Designing a nanobody against ATP synthase subunit epsilon

The target is F0F1 ATP synthase subunit epsilon from an Omnitrophica bacterium.

Target sequence: MEPFYELKVLTPKGAVYAGQVIHALVPAEDGFIGVLANHAPYVSSSSGGRFEVRERNDHLIKFRAGAGFFEVANNQATFFTQTWEPL

Starting nanobody, numbered sequentially along the chain: QVQLVESGGGVVQAGGSLRLSCAASGSIDSIDLMAWYRQAPGNVRRLVAAITNLLGFTNYEDSVRGRFTISRDNAENTVSLQMNSLKPEDTAIYYCNVITQDPDEGEVYTSWGQGTQVTVSS

The predicted pose of the binder on its target:
């Protein structure tokens, strides 16, 4: 079983994504970052852009995210953003 | 259900200071984020500052960085915004926002205050 973590995407209107993921491509301040399970504590602002998740069933899902900020620690990740659209 | 009580708004001269406060009460077992937004006339509501629970990360709109300080008191479930060196362009209605999650069900709740007016005169 590949390691996974919990990812939530929250907007001011509520949660728009929640799932168990093995990898996420996150549009961080200085570029895209790849986030795997057991990632060290990390936080960054984001200008938005492509946000991709690879879920536990190995499905890749792509989204367009608005500006916000991302944090991960203890296998819990949250992206706080203004907008979120499937691609 | 979270109730938010905002205070601290008012009228101030440019260069002055105000401190906004927002107290959260009710079902507040896990607050993920506390934030301040503002809305000037004819504009959309925009994020001013936020502070996260997990890592205590603070984020600021560029135009207020260095002048505004967001802080959080977990014992009182309050978030404050210290606003220094105020400018006329800071004039807006300021809204408190909290995002909470039910620890048992995972439900995410978004709560807004009624808003408090800040007016900065020249």
């Amino acid at each position: 079983m590949e390691p996974f973590y919990e990812l939530k995407v929250l907007t001011p209107k509520g949660a728009v994504y929640a799932g168990q993921v093995i990898h996420a491509l996150v549009p961080a301040e200085d570029g895209f970052i790849g986030v795997l399970a057991n990632h060290a504590p990390y936080v960054s602002s984001s200008s938005g852009g492509r946000f991709e998740v690879r879920e536990r069933n190995d499905h890749l899902i792509k989204f367009r995210a608005g500006a916000g900020f991302f944090e991960v620690a203890n296998n819990q990740a949250t992206f706080f953003t203004q907008t979120w659209e499937p691609l | 259900q979270v109730q938010l009580v905002e205070s601290g708004g008012g009228v101030v001269q440019a260069g002055g200071s105000l401190r906004l406060s927002c107290a959260a009460s009710g079902s507040i077992d896990s607050i993920d984020l506390m934030a301040w937004y503002r809305q000037a006339p004819g504009n959309v509501r925009r994020l001013v500052a936020a502070i996260t629970n997990l890592l205590g990360f603070t984020n600021y709109e560029d135009s207020v960085r260095g002048r505004f300080t967001i802080s959080r008191d977990n014992a009182e479930n309050t978030v404050s915004l210290q606003m220094n060196s105020l400018k006329p362009e800071d004039t807006a209605i300021y809204y408190c926002n909290v995002i909470t999650q039910d620890p048992d069900e995972g439900e995410v709740y978004t709560s807004w205050g009624q808003g408090t007016q800040v007016t900065v005169s020249s």

Every structure described here, and every gain, loss or tie, is computed rather than measured.

The first round tests L54I, in the binder's CDR2. Upon this mutation, the complex is predicted to form about as readily as with the starting design, which serves as the baseline. Leu54 packs against the target's Glu71 and Ala73. Isoleucine keeps only the Glu71 contact, while the binder's Asp32 picks up one with target Leu10. A similarly sized hydrophobic residue seems an acceptable stand-in, but with no clear benefit, leucine stays.

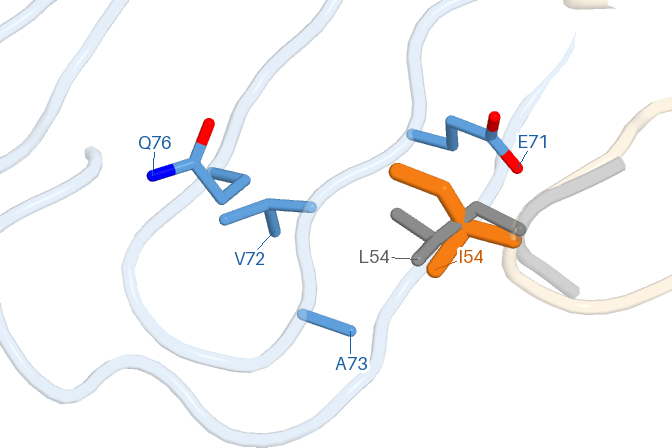
L54I beside target Glu71, Val72, Ala73 and Gln76, with the old side chain gray, the new one orange and target residues blue. Here and below, any dashes link polar atoms that lie close in one sampled model; the text follows the consensus of the predictions, so the two can differ.

Introduce L54E at the same position and the prediction is a steep decline in binding. Where leucine rests on the target's Glu71 and Ala73, the glutamate variant cannot be placed on the target with confidence. Trading a hydrophobic side chain for a negative charge next to the acidic Glu71 is a plausible cause. The baseline is unchanged.

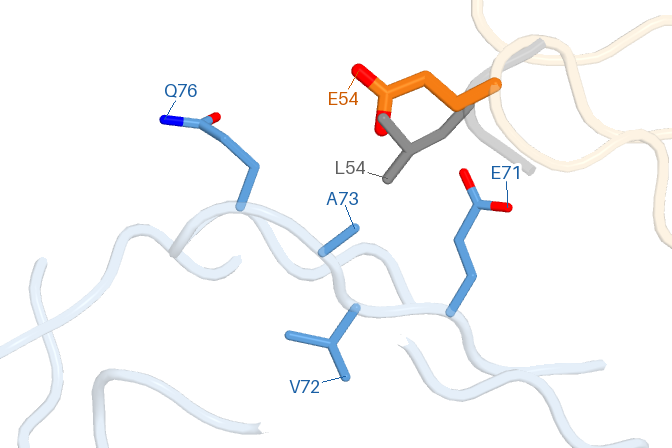
L54E with target Glu71, Val72, Ala73 and Gln76.

For the V108I variant, in CDR3, predicted binding improves. Val108 packs on the target's Leu10 and Ala15, and isoleucine keeps these contacts while also reaching Lys8. Elsewhere, the binder's Leu55 gains contact with target Ala73. The extra carbon probably covers this patch more fully, since the stem of a lysine is itself a nonpolar surface. V108I enters the baseline.

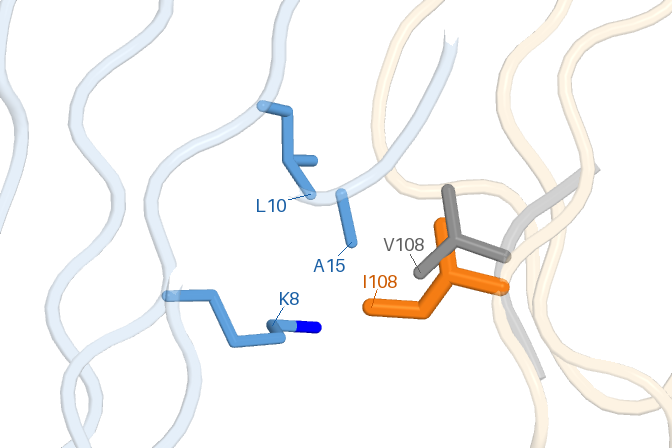
V108I with target Lys8, Leu10 and Ala15.

The D32G substitution, in CDR1, greatly reduces predicted affinity for the target. Asp32 forms a salt bridge with the target's Lys8, and without that side chain the model finds no reliable binding arrangement. Glycine offers the lysine no side-chain partner and may also loosen the loop. Aspartate is retained.

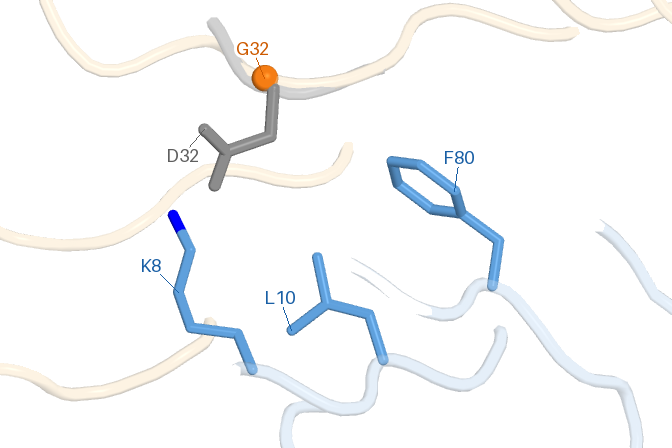
D32G, with the variant laid onto the earlier design's pose, near target Lys8, Leu10 and Phe80.

The binder is next changed by T52H, in CDR2. What follows for modelled binding is severe impairment. Thr52 packs against the target's Phe69, Glu71 and Phe80 and hydrogen bonds to Glu71, whereas the histidine variant has no dependable position on the target. The site seems to suit a small hydroxyl-bearing residue, and an imidazole ring may simply not fit. The mutation is dropped.

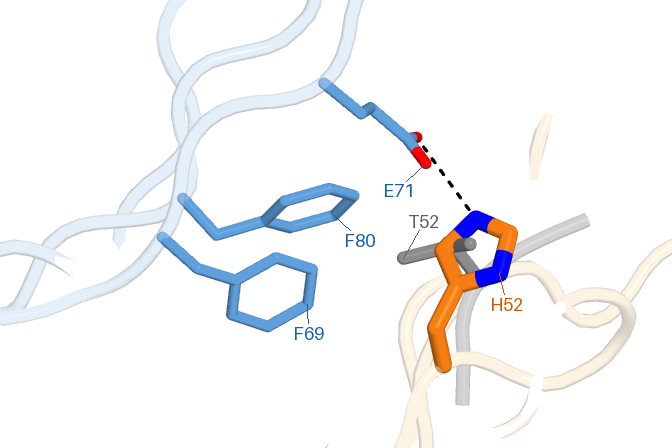
T52H with target Phe69, Glu71 and Phe80.

Upon N59H, also in CDR2, the complex is expected to form about as readily as before. Asparagine and histidine both pack on the target's Phe69. Positions 52 and 59 thus touch the same aromatic ring yet respond very differently to histidine, which suggests that 59 has more room. The baseline keeps Asn59.

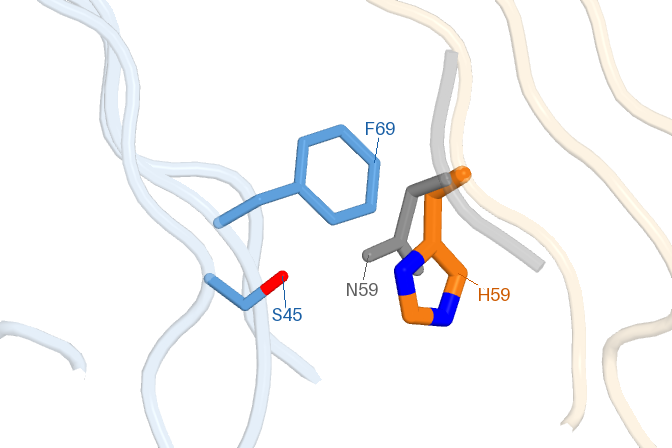
N59H with target Ser45 and Phe69.

Introduce L54N and what you get is a sharp decline in computed binding. In the current baseline, Leu54 lies against the target's Glu71, Ala73 and Gln76. Asparagine gives up that packing for a hydrogen bond to the Ala73 backbone. Because this neutral residue fares badly, as glutamate does, charge cannot be the whole story at position 54. The likelier requirement is a hydrophobic side chain, and leucine remains.

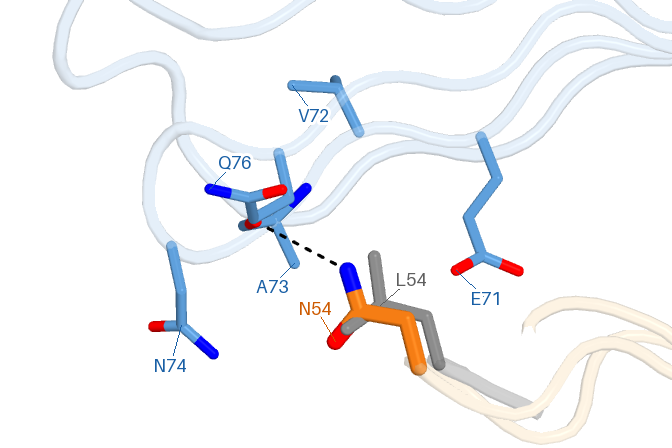
L54N with target Glu71, Ala73, Asn74 and Gln76.

For the T110Y variant, in CDR3, binding to the target is predicted to improve greatly. The baseline's Thr110 hydrogen bonds to the backbone of target Gly14. Tyrosine bonds to the backbone at Thr11 and Gly14 and packs against both residues.

The rest of the interface adjusts too. The binder's Asp32 gains packing on target Lys8, and target Phe80 exchanges its contacts with the binder's Leu33 and Thr52 for one with Leu47. The benefit may come from a closer fit around the target's Pro12–Lys13 turn, from these wider shifts, or from both. Tyr110 joins Ile108 in the baseline.

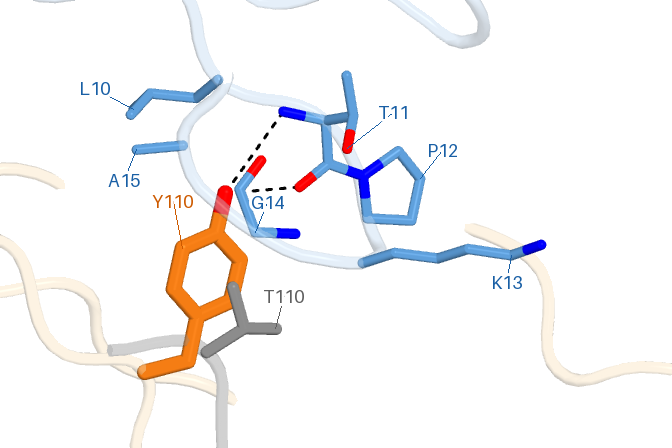
T110Y with the target segment from Leu10 to Ala15.

The Y110I substitution reduces computed affinity by a wide margin. Isoleucine still packs on the target's Gly14, but loses tyrosine's backbone hydrogen bonds and its packing on Thr11. The accompanying shifts also reverse: Phe80 returns from the binder's Leu47 to Leu33 and Thr52, and Asp32 stops packing on Lys8. In addition, the binder's Leu55 loses packing on target Glu71. Hydrophobic contact alone appears insufficient beside this turn, so tyrosine stays.

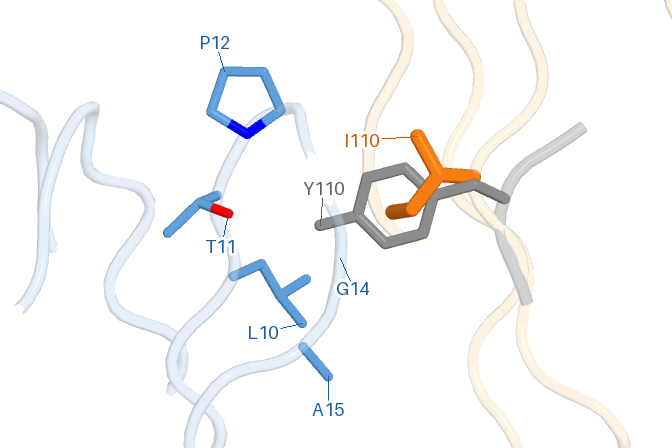
Y110I with target Leu10, Thr11, Pro12, Gly14 and Ala15.

The binder is changed by D32Q, and the prediction for binding is essentially no net effect. Glutamine replaces the salt bridge to the target's Lys8 with a hydrogen bond and, like aspartate, packs against the lysine. Set beside the glycine result, this suggests that position 32 needs a polar side chain that engages Lys8, though it need not be charged. Asp32 is kept.

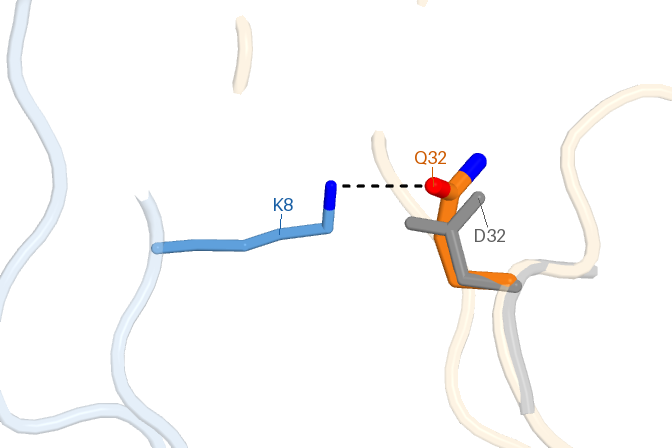
D32Q with target Lys8.

Upon G56E, in CDR2, the complex is modelled to form less readily. Gly56 only grazes the target's Glu71, and glutamate makes no lasting contact with the target, so the contacts do little to explain the loss. The loop may rely on glycine's backbone freedom, or the new charge may be unwelcome near Glu71. The mutation is not carried forward.

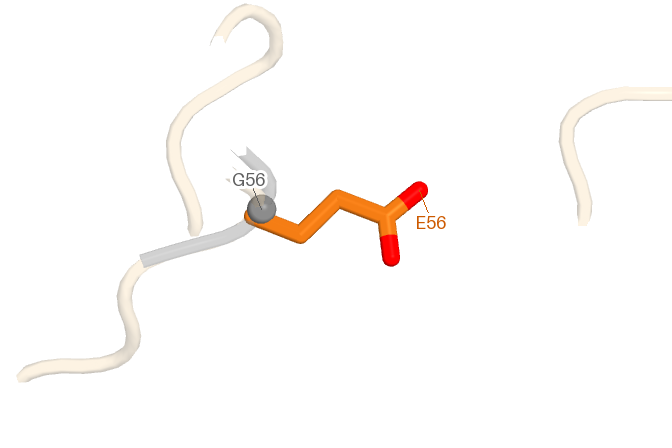
G56E, with no target residue close enough to be drawn.

Introduce I99W, in CDR3, and the expected result is a large decline in binding. Ile99 packs on the target's Leu10, but with tryptophan the model cannot settle on a convincing complex. Both residues are hydrophobic, so size and shape are the likely trouble: the broad indole may hold the surfaces apart. Ile99 remains in the baseline.

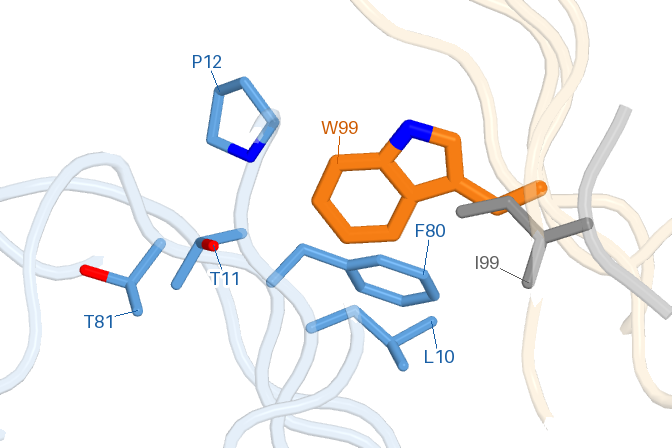
I99W with target Leu10, Thr11, Pro12 and Phe80.

For the Y110G variant, modelled binding improves. Tyrosine's packing and hydrogen bonds at the target's Thr11 and Gly14 disappear, and the glycine backbone instead bonds directly to the backbone of Lys13. Elsewhere, the binder's Asp32 shifts its packing from Lys8 to Leu10, Leu33 regains Phe80, and framework Tyr37 gains a hydrogen bond to target Gln82. The binder's Leu47 and Leu55 lose contact with Phe80 and Pro41, respectively.

A large side chain is evidently not required at position 110. Tyrosine and glycine both hydrogen bond to the target backbone, and both lack the branch next to the main chain that threonine and isoleucine share. That branch may hinder a close approach to the turn, which glycine would allow most easily. Gly110 replaces tyrosine in the baseline.

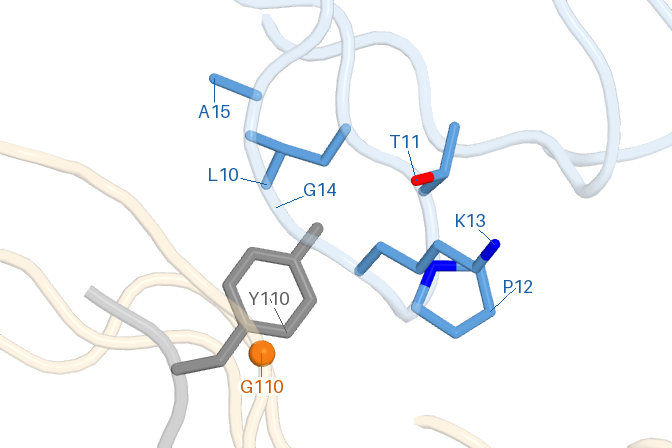
Y110G with the target segment from Leu10 to Ala15.

The E107V substitution, in CDR3, is roughly neutral with respect to predicted affinity. Neither glutamate nor valine makes a sustained contact with the target. Although the position adjoins Ile108, its side chain seems to lie outside the interface, where even a change from charged to hydrophobic matters little. Glu107 stays.

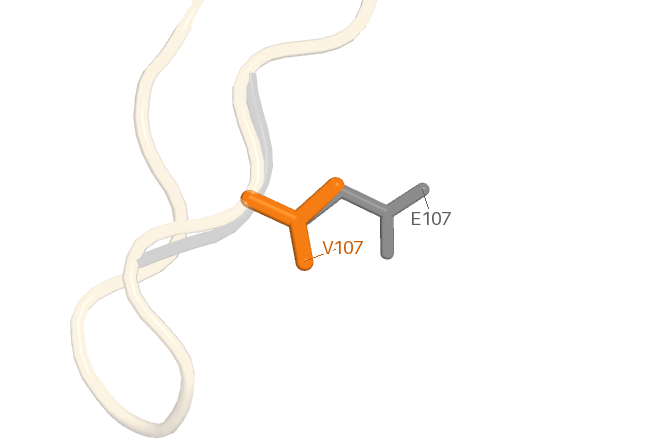
E107V, with no target residue near enough to be shown.

The binder is changed by D102S, also in CDR3. What follows for computed binding is no appreciable effect. Neither the aspartate nor the serine touches the target consistently, so removing this charge apparently costs nothing and gains nothing. The baseline keeps Asp102.

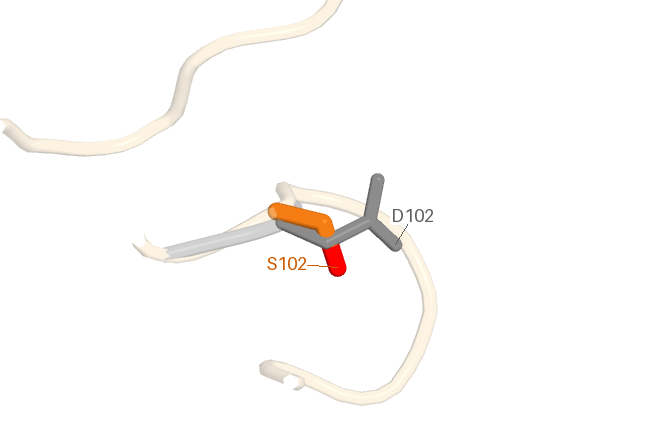
D102S, with no target residue within drawing range.

Upon L55P, in CDR2, the complex is predicted to form far less readily. Leu55 makes a backbone hydrogen bond to the target's Glu71 and packs on Glu71 and Ala73. Proline merely brushes Glu71, and the binder's Asp32 also loses contact with target Leu10. Proline has no amide hydrogen to donate and constrains the backbone, so it probably disrupts both the bond and the shape of the loop. Leucine is retained.

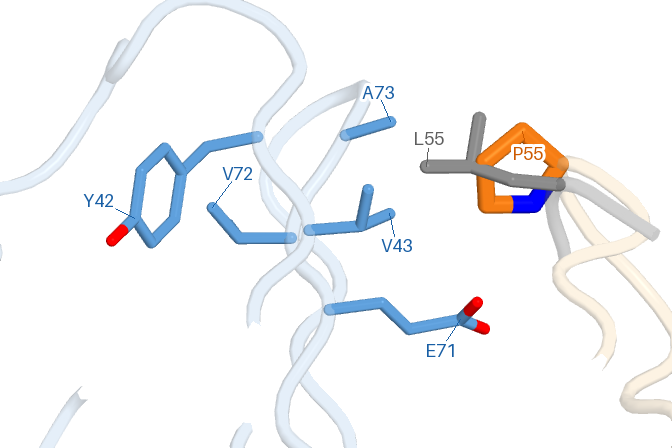
L55P with target Val43, Glu71, Val72 and Ala73.

The best design overall carries V108I and T110G, the latter reached by way of tyrosine. It is predicted to bind far better than the starting nanobody, and its interface is modelled with confidence.

Final sequence: QVQLVESGGGVVQAGGSLRLSCAASGSIDSIDLMAWYRQAPGNVRRLVAAITNLLGFTNYEDSVRGRFTISRDNAENTVSLQMNSLKPEDTAIYYCNVITQDPDEGEIYGSWGQGTQVTVSS

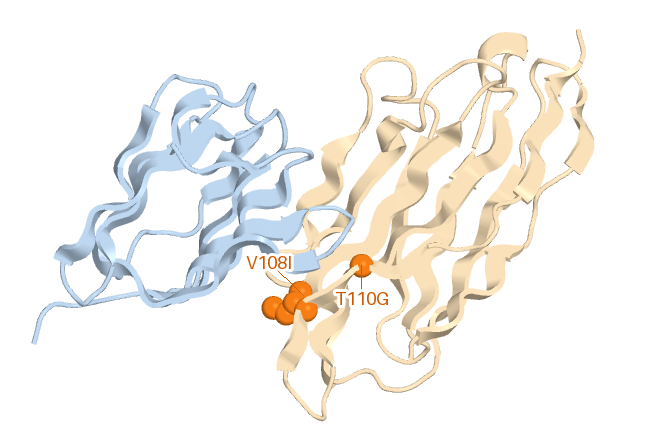
The whole final complex, with the target pale blue, the binder pale orange and the side chains that differ from the start as orange spheres.

The predictions favor a binder that covers two regions of this target. Along the segment from Lys8 to Ala15, they favor a polar partner for Lys8 at binder position 32, either aspartate or glutamine, and medium-sized aliphatic side chains on the nonpolar surface: Ile99 against Leu10, and Ile108 against Lys8 and Ala15. At position 110, glycine does best, bonding main chain to main chain with Lys13, and tyrosine comes next. The binder's Tyr37, Asn97 and Trp112 also pack on target Pro12 in the final model, though these positions are untested.

Around the target's Phe69, Glu71 and Ala73, the predictions favor a compact threonine at 52 that hydrogen bonds to Glu71, leucine or isoleucine at 54, leucine with its backbone hydrogen bond at 55, and glycine at 56. The binder's Leu33, Ala50 and Phe57, also untested, help cover Phe69, as does position 59, which accepts asparagine or histidine.

The changes to avoid, by these predictions, are rings at the apparently tight positions 52 and 99, polar or acidic residues at 54, proline at 55, glutamate at 56, isoleucine at 110 and loss of the side chain at 32. Positions 102 and 107, which make no lasting target contact, tolerate the mutations tried but gain nothing from them.